The starting design is a 66-residue minibinder of two helices joined by a loop, set against an antitoxin SocA-like Panacea domain-containing protein from Mycoplasmatota. Its first helix lies along a largely helical face of the target, while its loop and second helix meet a patch rich in aromatic residues. All structures and outcomes here are computed predictions, and none comes from an assay.

Target sequence: MIMYKKYSYKDISDWFLAKESMTHKKLQKLTYYAEAWSWALLKHGILNDTAFQAWIHGPVSPELWEVYKNYGWNDIPKKDLRNDYLFDEKTLDVLDAVWTTYGQKSGYELECLSHSEDPWKKARNGLLEFQPSNNVINSEDMKIYYISIYNGD

Starting design: MSETEKLIKSNSKYDSDMKKLLKDFFKFIIRVYKYSKENGLFDSDYFPQLYDLEREAKEGEEFLKK

Co-folded model of the target and the binder:
Amino acid sequence: MIMYKKYSYKDISDWFLAKESMTHKKLQKLTYYAEAWSWALLKHGILNDTAFQAWIHGPVSPELWEVYKNYGWNDIPKKDLRNDYLFDEKTLDVLDAVWTTYGQKSGYELECLSHSEDPWKKARNGLLEFQPSNNVINSEDMKIYYISIYNGD
Amino acid sequence: MSETEKLIKSNSKYDSDMKKLLKDFFKFIIRVYKYSKENGLFDSDYFPQLYDLEREAKEGEEFLKK
């Protein structure tokens, strides 16, 4: 049996905040893509204490939202200290790839992108377009979809 | 091919469409805001995801003027 090291949403999100200050919206999406691409690239998730829900705003971790909700639309300050030492090499490779791919996009661009992708859309099947939802985004849907993108399907 | 190069390649098709996607997204946000306001959904404690909709709708209106 292989035991995969997993990490707190706080540790993963702090890794992104060590790169630059950003809105809560952007932080949520970067953290989501780290989990989603971990499923595609590592064949397992990397988070041990949250699940993403299919909110109006795209994929959202409620636990991460509770931490930063009072910032509203303001930027969360950059973290002064990097926490790279917490993560194994494969996890760092995924985090670096996610940052390189998505880090230049705005929170609105990332939210918009997530709305166009199967994992969020499937978690909202049977809902009205504007209907709020706490439905959990299925990790198998993440794996299938992002593998298909990775392979060029 | 590095994992970074593979991710960049796999997402290249979305970059050319991003402006159109953002226009459709902001139109959606504005519709959700108007519906939520008219139907009193902001009084619901069960869906925190309705926070900031007024601010987002205003930003959407500014974006759509471009």
């Amino acid at each position: 049996m292989i035991m995969y090291k997993k990490y707190s949403y706080k540790d993963i999100s702090d890794w992104f905040l060590a790169k630059e200050s950003m809105t809560h919206k952007k932080l949520q999406k970067l953290t989501y893509y780290a989990e989603a691409w971990s499923w595609a690239l590592l064949k397992h998730g990397i988070l041990n204490d949250t699940a993403f829900q299919a909110w109006i705003h795209g994929p959202v971790s409620p636990e991460l939202w509770e931490v930063y909700k009072n910032y509203g639309w303001n930027d969360i300050p950059k973290k002064d200290l990097r926490n790279d030492y917490l993560f194994d090499e494969k996890t760092l490779d995924v985090l670096d790839a996610v940052w390189t791919t998505y880090g230049q996009k705005s929170g609105y661009e990332l939210e918009c992108l997530s709305h166009s992708e199967d994992p969020w859309k499937k978690a909202r099947n049977g809902l009205l377009e504007f209907q709020p939802s706490n439905n959990v985004i299925n990790s198998e849907d993440m794996k299938i979809y992002y593998i298909s993108i990775y392979n060029g399907d | 091919m590095s994992e970074t190069e593979k991710l960049i390649k796999s997402n290249s098709k979305y970059d050319s469409d991003m402006k159109k996607l953002l226009k459709d997204f902001f139109k959606f946000i504005i519709r959700v805001y108007k519906y939520s306001k008219e139907n009193g959904l902001f009084d619901s404690d069960y869906f925190p995801q309705l926070y900031d909709l007024e601010r987002e709708a205003k930003e959407g209106e500014e974006f759509l003027k471009k």

Each variant is built on the best design so far. Substituted residues belong to the binder, and the partners they touch belong to the target.

The first variant combines Y14E and L53F. Tyr14 rests on Leu113 and hydrogen-bonds to Tyr145, while Leu53 grazes His57. Predicted affinity stands level with that of the starting design. Glu14 has no stable partner, but Phe53 meets Ile56 and His57, so loss and gain may cancel.

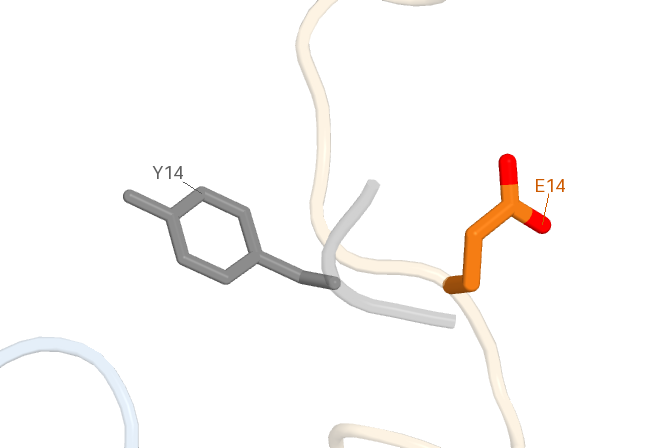
Y14E, with the old binder laid onto the new pose, the old side chain gray and the new orange; target residues, blue in close-ups, are too distant to appear. The close-ups each come from a single predicted structure, whose polar contacts are dashed; the text goes by what most predictions agree on, which may be fewer bonds.

L22W and Q49L alter Leu22, which touches Tyr108, Glu109 and Cys112, and Gln49, which hydrogen-bonds to Ile56, His57, Ser133 and Asn134. The prediction is a large setback. No reliable pose emerges, so contacts cannot explain it, although tryptophan may be too bulky here.

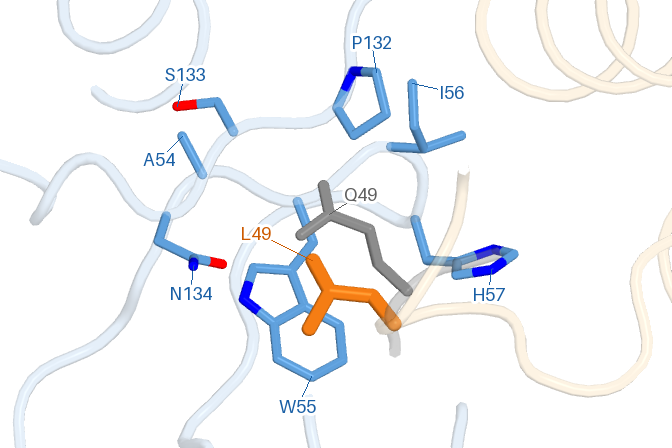
Q49L laid onto the earlier pose, near target Trp55, His57 and Asn134.

K6L and Q49V replace Lys6, which lies against Tyr150, and the same glutamine. Carrying both, the binder is predicted to bind like the starting design. Leu6 keeps Tyr150, and Val49 touches Trp55 and retains the backbone bond to His57, suggesting that the glutamine's side-chain bonds are dispensable.

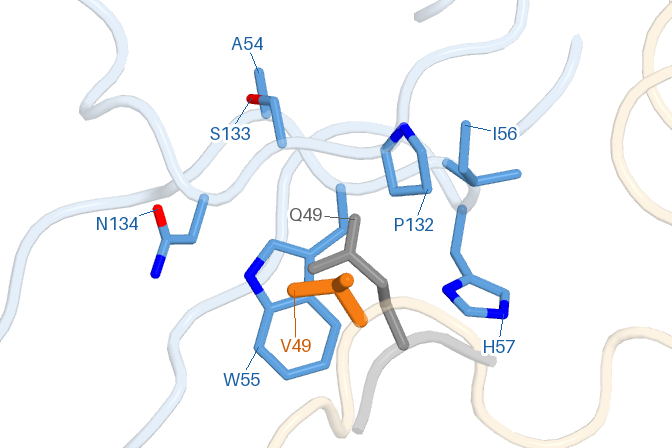
Q49V beside target Trp55, Ile56 and His57.

L7I and Y14F change Leu7, nestled among Trp37, Ala97 and Thr101, and remove the hydroxyl that bonds to target Tyr145. The modelled binding is as strong as before. Ile7 keeps Trp37 and Thr101, and Phe14 touches Lys105 and Leu113, so the hydroxyl seems inessential.

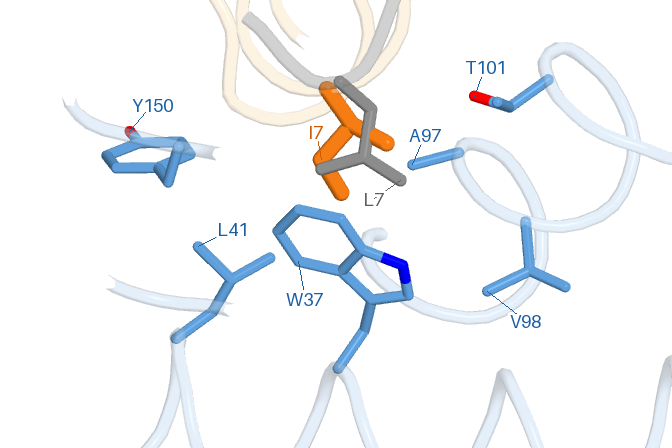
L7I among target Trp37, Ala97 and Thr101.

N11W and F26I replace Asn11, which touches Thr101 and hydrogen-bonds to Tyr102, and Phe26, which leans on Tyr108. This variant likely ranks alongside the starting design. Neither new residue holds a contact, but the pose shifts and binder Glu3 reaches target Thr23 and Lys25, perhaps compensating.

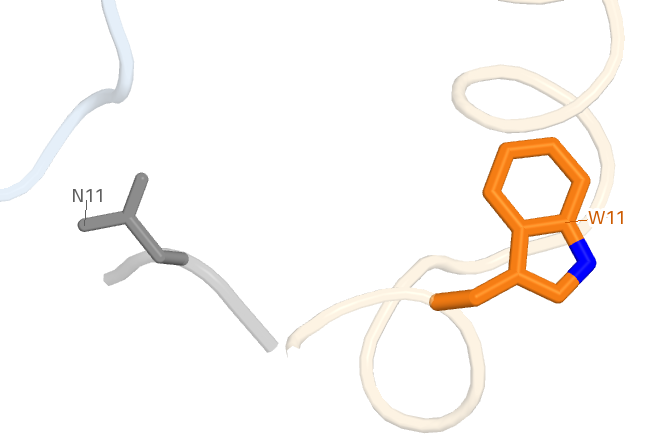
N11W, with the old binder laid onto the new pose and no target residue near enough to draw.

In the second helix, Y51H and R55M alter Tyr51, which contacts His24, Trp55, His57 and Trp65, and Arg55, which lies on Trp73. In the prediction, the variant performs like the starting design. Met55 keeps Trp73 while His51 only brushes Trp65, a loss that new packing by binder Phe42 and Glu56 may offset.

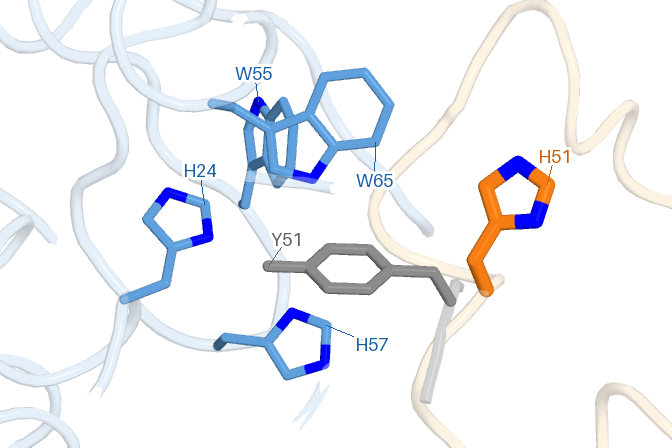
Y51H with target His24, Trp55, His57 and Trp65.

F25W enlarges Phe25, which covers Glu111, Cys112 and His115, and E59D shortens Glu59, which hydrogen-bonds to Tyr108. Computed affinity stays level. Both residues keep their partners and Trp25 adds Tyr108, so the extra surface apparently brings little.

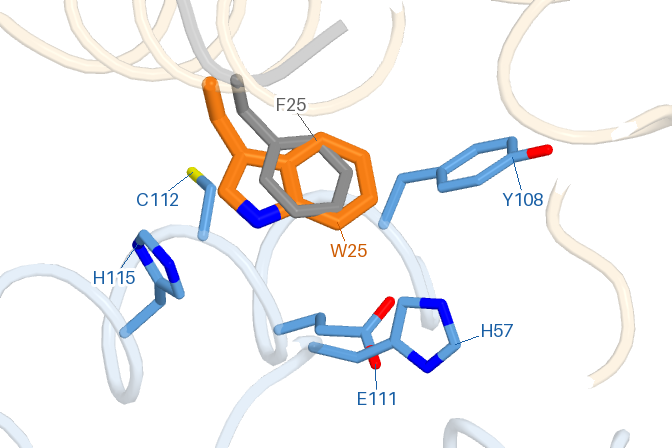
F25W against target Tyr108, Glu111, Cys112 and His115.

F25Y and F28Y add hydroxyls to the same Phe25 and to Phe28, which touches Ile56, His115 and Glu129. The predicted result is an improvement, and both are carried forward. The rings keep their packing, while Tyr25 hydrogen-bonds to Glu111 and Tyr28 to the Glu129 backbone. Tyrosine probably suits this partly polar surface by offering a ring and a hydrogen-bond donor together, though neither substitution is tested alone.

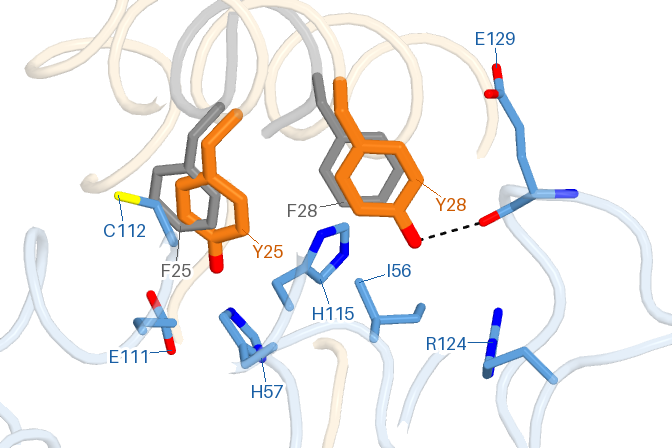
F25Y and F28Y with target Glu111, His115 and Glu129.

R31P and Q49F replace Arg31, salt-bridged to Glu129, and Gln49, now contacting Trp55, His57, Pro132 and Asn134. Carrying them, the binder is predicted to bind far worse than the best design so far. It cannot be placed with confidence; proline may disrupt the first helix, and phenylalanine may crowd the target's loops.

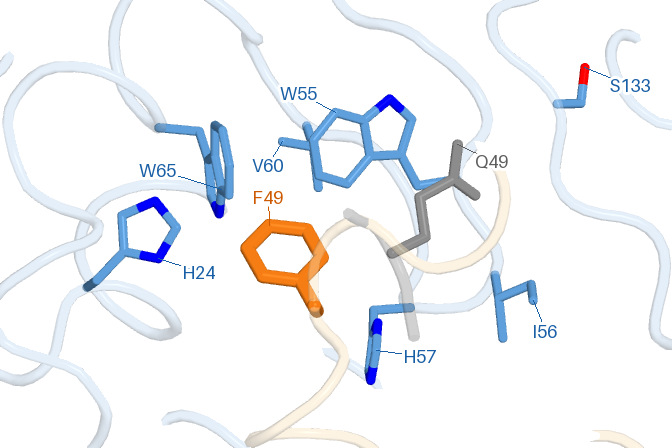
Q49F laid onto the earlier pose, near target Trp55, His57 and Trp65.

E3L and Q49S change Glu3, currently without a lasting partner, and that same glutamine. Following them, the binder is expected to bind more strongly, and both are kept. Leu3 settles against target Leu41 and Asp93, whereas Ser49 makes no steady contact. Binder Pro48 moves from Trp55 and Trp65 to Ile56 and His57, and binder Asp52 gains a hydrogen bond to Trp73. Either the added nonpolar packing or the resettled loop could be responsible.

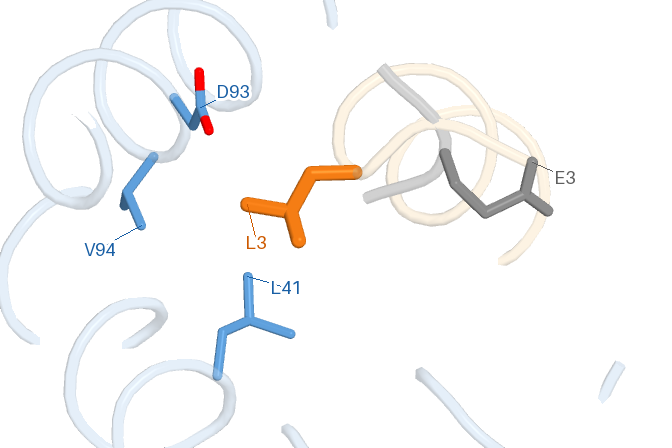
E3L beside target Leu41, Asp93 and Val94.

L7M and E59D alter Leu7, now touching Trp37, Ala97 and Tyr150, and the glutamate bonded to target Tyr108. The variant likely ranks alongside the best design so far. All those contacts survive and Met7 adds Val98, so both sites appear to accept these conservative exchanges.

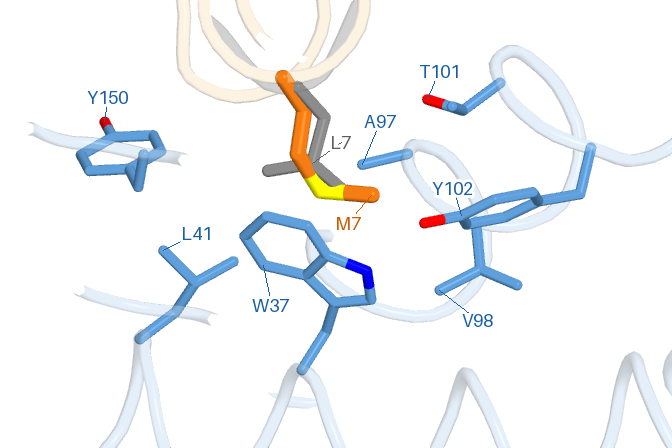
L7M among target Trp37, Ala97, Val98 and Tyr150.

L7Y puts a ring in the same pocket, and D52L replaces the aspartate bonded to target Trp73. As modelled, the binder underperforms the best design so far. Tyr7 hydrogen-bonds to Trp37 and Tyr102 but leaves Tyr150, while Leu52 touches Trp73 without bonding. The new polar contacts may not repay what is lost.

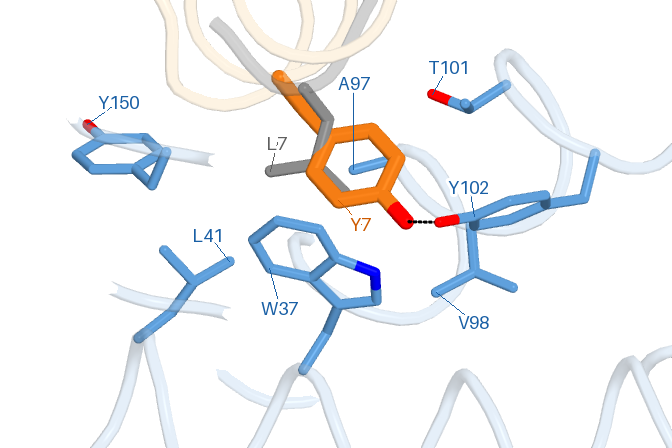
L7Y among target Trp37, Tyr102 and Tyr150.

N11I and Y51F change Asn11, still bonded to Tyr102, and Tyr51, which now only skims Trp73. Predicted affinity stands level with that of the best design so far. Phe51 has no stable partner, and Ile11 lies against Thr101 and Tyr102, where nonpolar packing may stand in for the hydrogen bond.

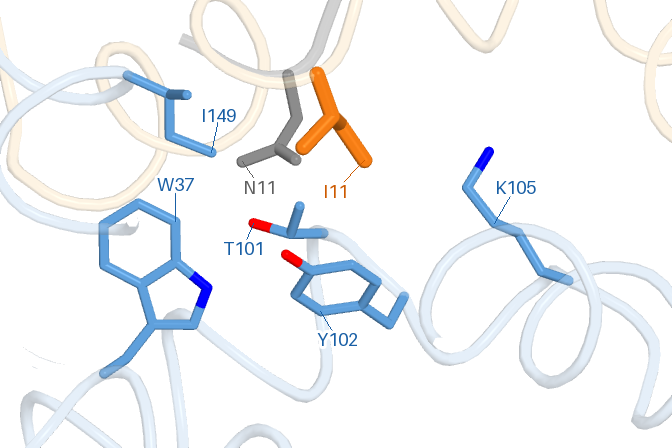
N11I beside target Thr101 and Tyr102.

L7I and L53V place beta-branched residues at Leu7, in its pocket by Trp37, and Leu53, at the edge of His57. The computed result is a setback. Ile7 trades Ala97 for target Leu41 and Thr101, and Val53 loses contact. These small shifts explain little, though both new residues favor helices less than leucine does.

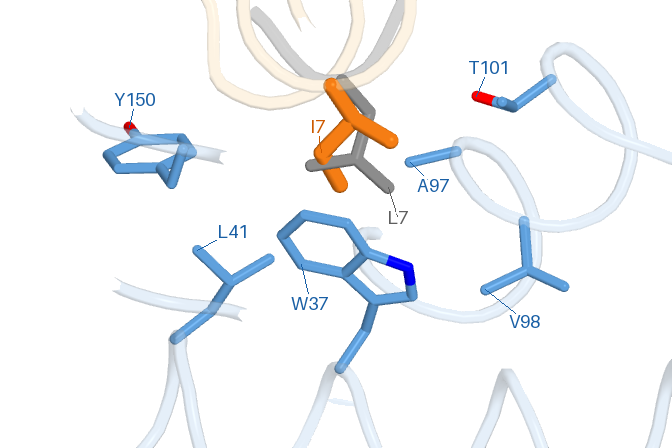
L7I among target Trp37, Leu41, Thr101 and Tyr150.

N11P and E56S replace the asparagine on target Tyr102 and binder Glu56, which forms a salt bridge with Lys25 and contacts His57, Trp73 and Tyr108. Carrying them, the binder is predicted to bind worse than the best design so far. Pro11 holds no contact and Ser56 keeps only His57. Helix distortion and the lost charge pair are both plausible causes.

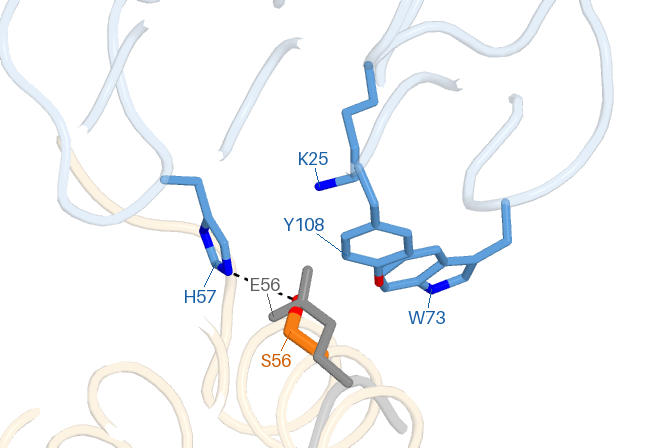
E56S with target Lys25, His57, Trp73 and Tyr108.

N11Q lengthens the same asparagine, and Y25S removes the ring lying over target Glu111, Cys112 and His115. Following them, modelled binding is far weaker. Gln11 preserves the old contacts, while Ser25 touches Cys112 and bonds to His115 but loses Glu111. The missing ring is therefore the likelier cause.

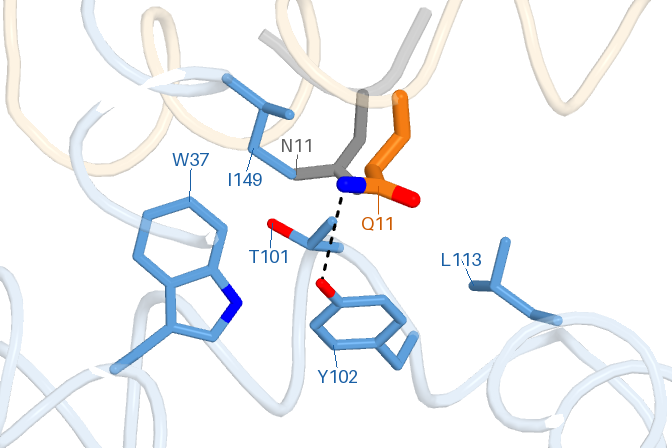
N11Q beside target Thr101 and Tyr102.

Y25Q and Y28K replace both tyrosines that hydrogen-bond to target Glu111 and Glu129. The variant likely ranks below the best design so far. Gln25 bonds to Glu111 and His115, and Lys28 bonds to His115 but gives up Ile56 and Phe130. Hydrogen bonds seem unable to replace aromatic packing here.

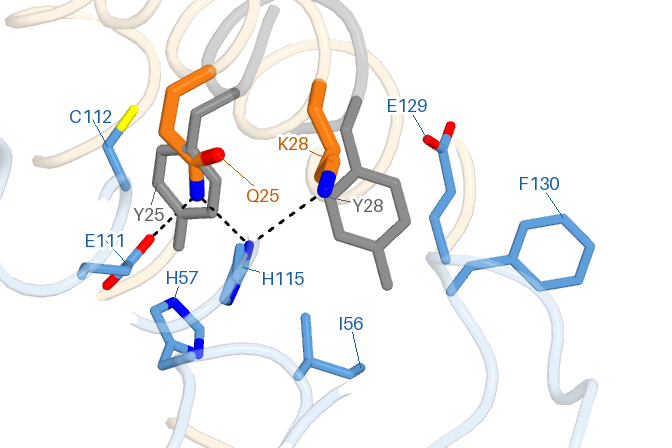
Y25Q and Y28K with target Glu111, His115, Glu129 and Phe130.

N11I and F47I alter Asn11, on Thr101 and Tyr102, and Phe47, on Ile56 and Pro132. In the prediction, this binder outperforms the best design so far, and both substitutions are retained. Ile11 packs against both former partners and Ile47 keeps Pro132, while binder Leu7, Ser10 and Tyr46 gain Thr101, Trp37 and Trp55, respectively. Since N11I is neutral alongside Y51F, the gain may depend on F47I or on the pairing.

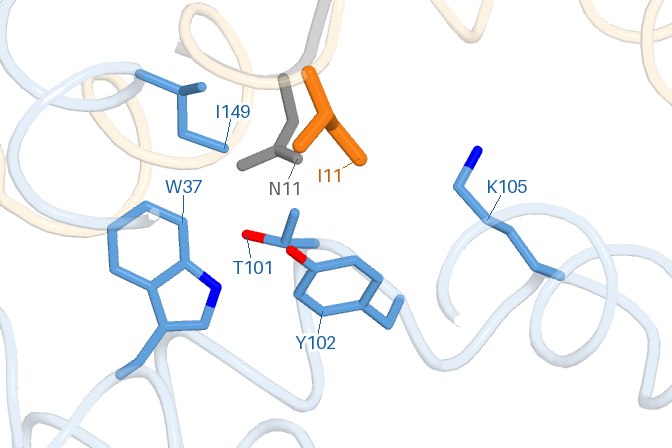
N11I with target Trp37, Thr101 and Tyr102.

S10A and E59D change Ser10, which touches Trp37 and bonds to the Ile149 backbone, and Glu59, on Tyr108. Expected affinity stands level with that of the best design so far. Ala10 still touches Ile149 and Asp59 keeps its bond, suggesting that the serine hydroxyl contributes little.

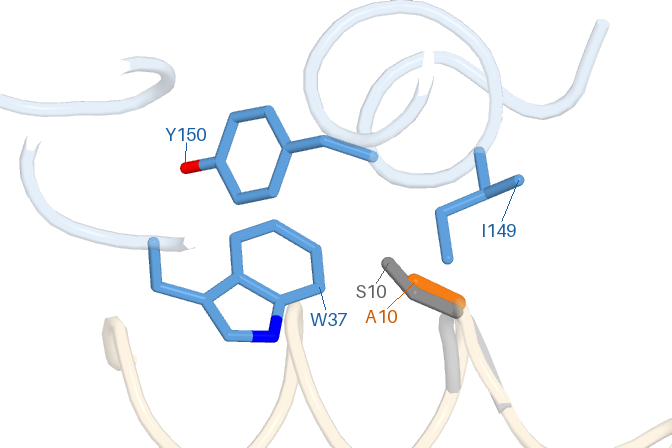
S10A with target Trp37, Ile149 and Tyr150.

The best design overall carries E3L, N11I, F25Y, F28Y, F47I and Q49S. Its interface is confidently modelled, and it is predicted to bind far better than the starting design.

Final design: MSLTEKLIKSISKYDSDMKKLLKDYFKYIIRVYKYSKENGLFDSDYIPSLYDLEREAKEGEEFLKK

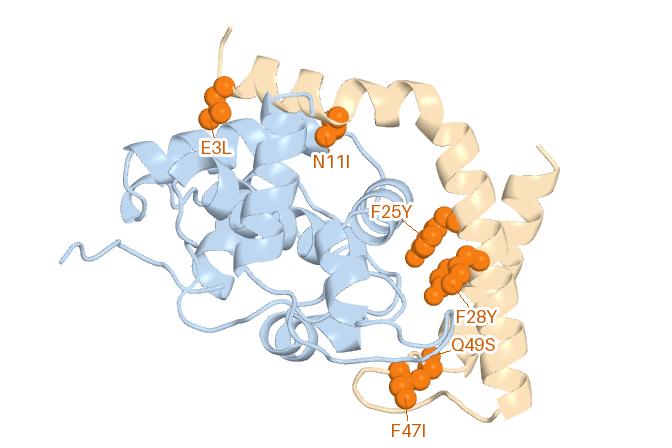
The final complex, with the target pale blue, the binder pale orange and side chains that differ from the start as orange spheres.

Against this target, the predictions favor a first helix with aliphatic residues at binder positions 3, 7 and 11, facing target Trp37, Leu41, Ala97, Thr101 and Tyr102, and tyrosines at 25 and 28 that pack around target His115 and bond to Glu111 and Glu129. In the binder's loop they favor isoleucine at 47 and a small residue at 49. The best design also keeps Arg31, Asp52 and Glu56, paired with target Glu129, Trp73 and Lys25, while binder positions 10, 14, 51 and 59 tolerate the changes tried. Because substitutions come in pairs, individual blame is uncertain, but the predictions disfavor proline in the first helix, loss of the rings at 25 and 28, and bulky hydrophobic replacements at 22 or 49.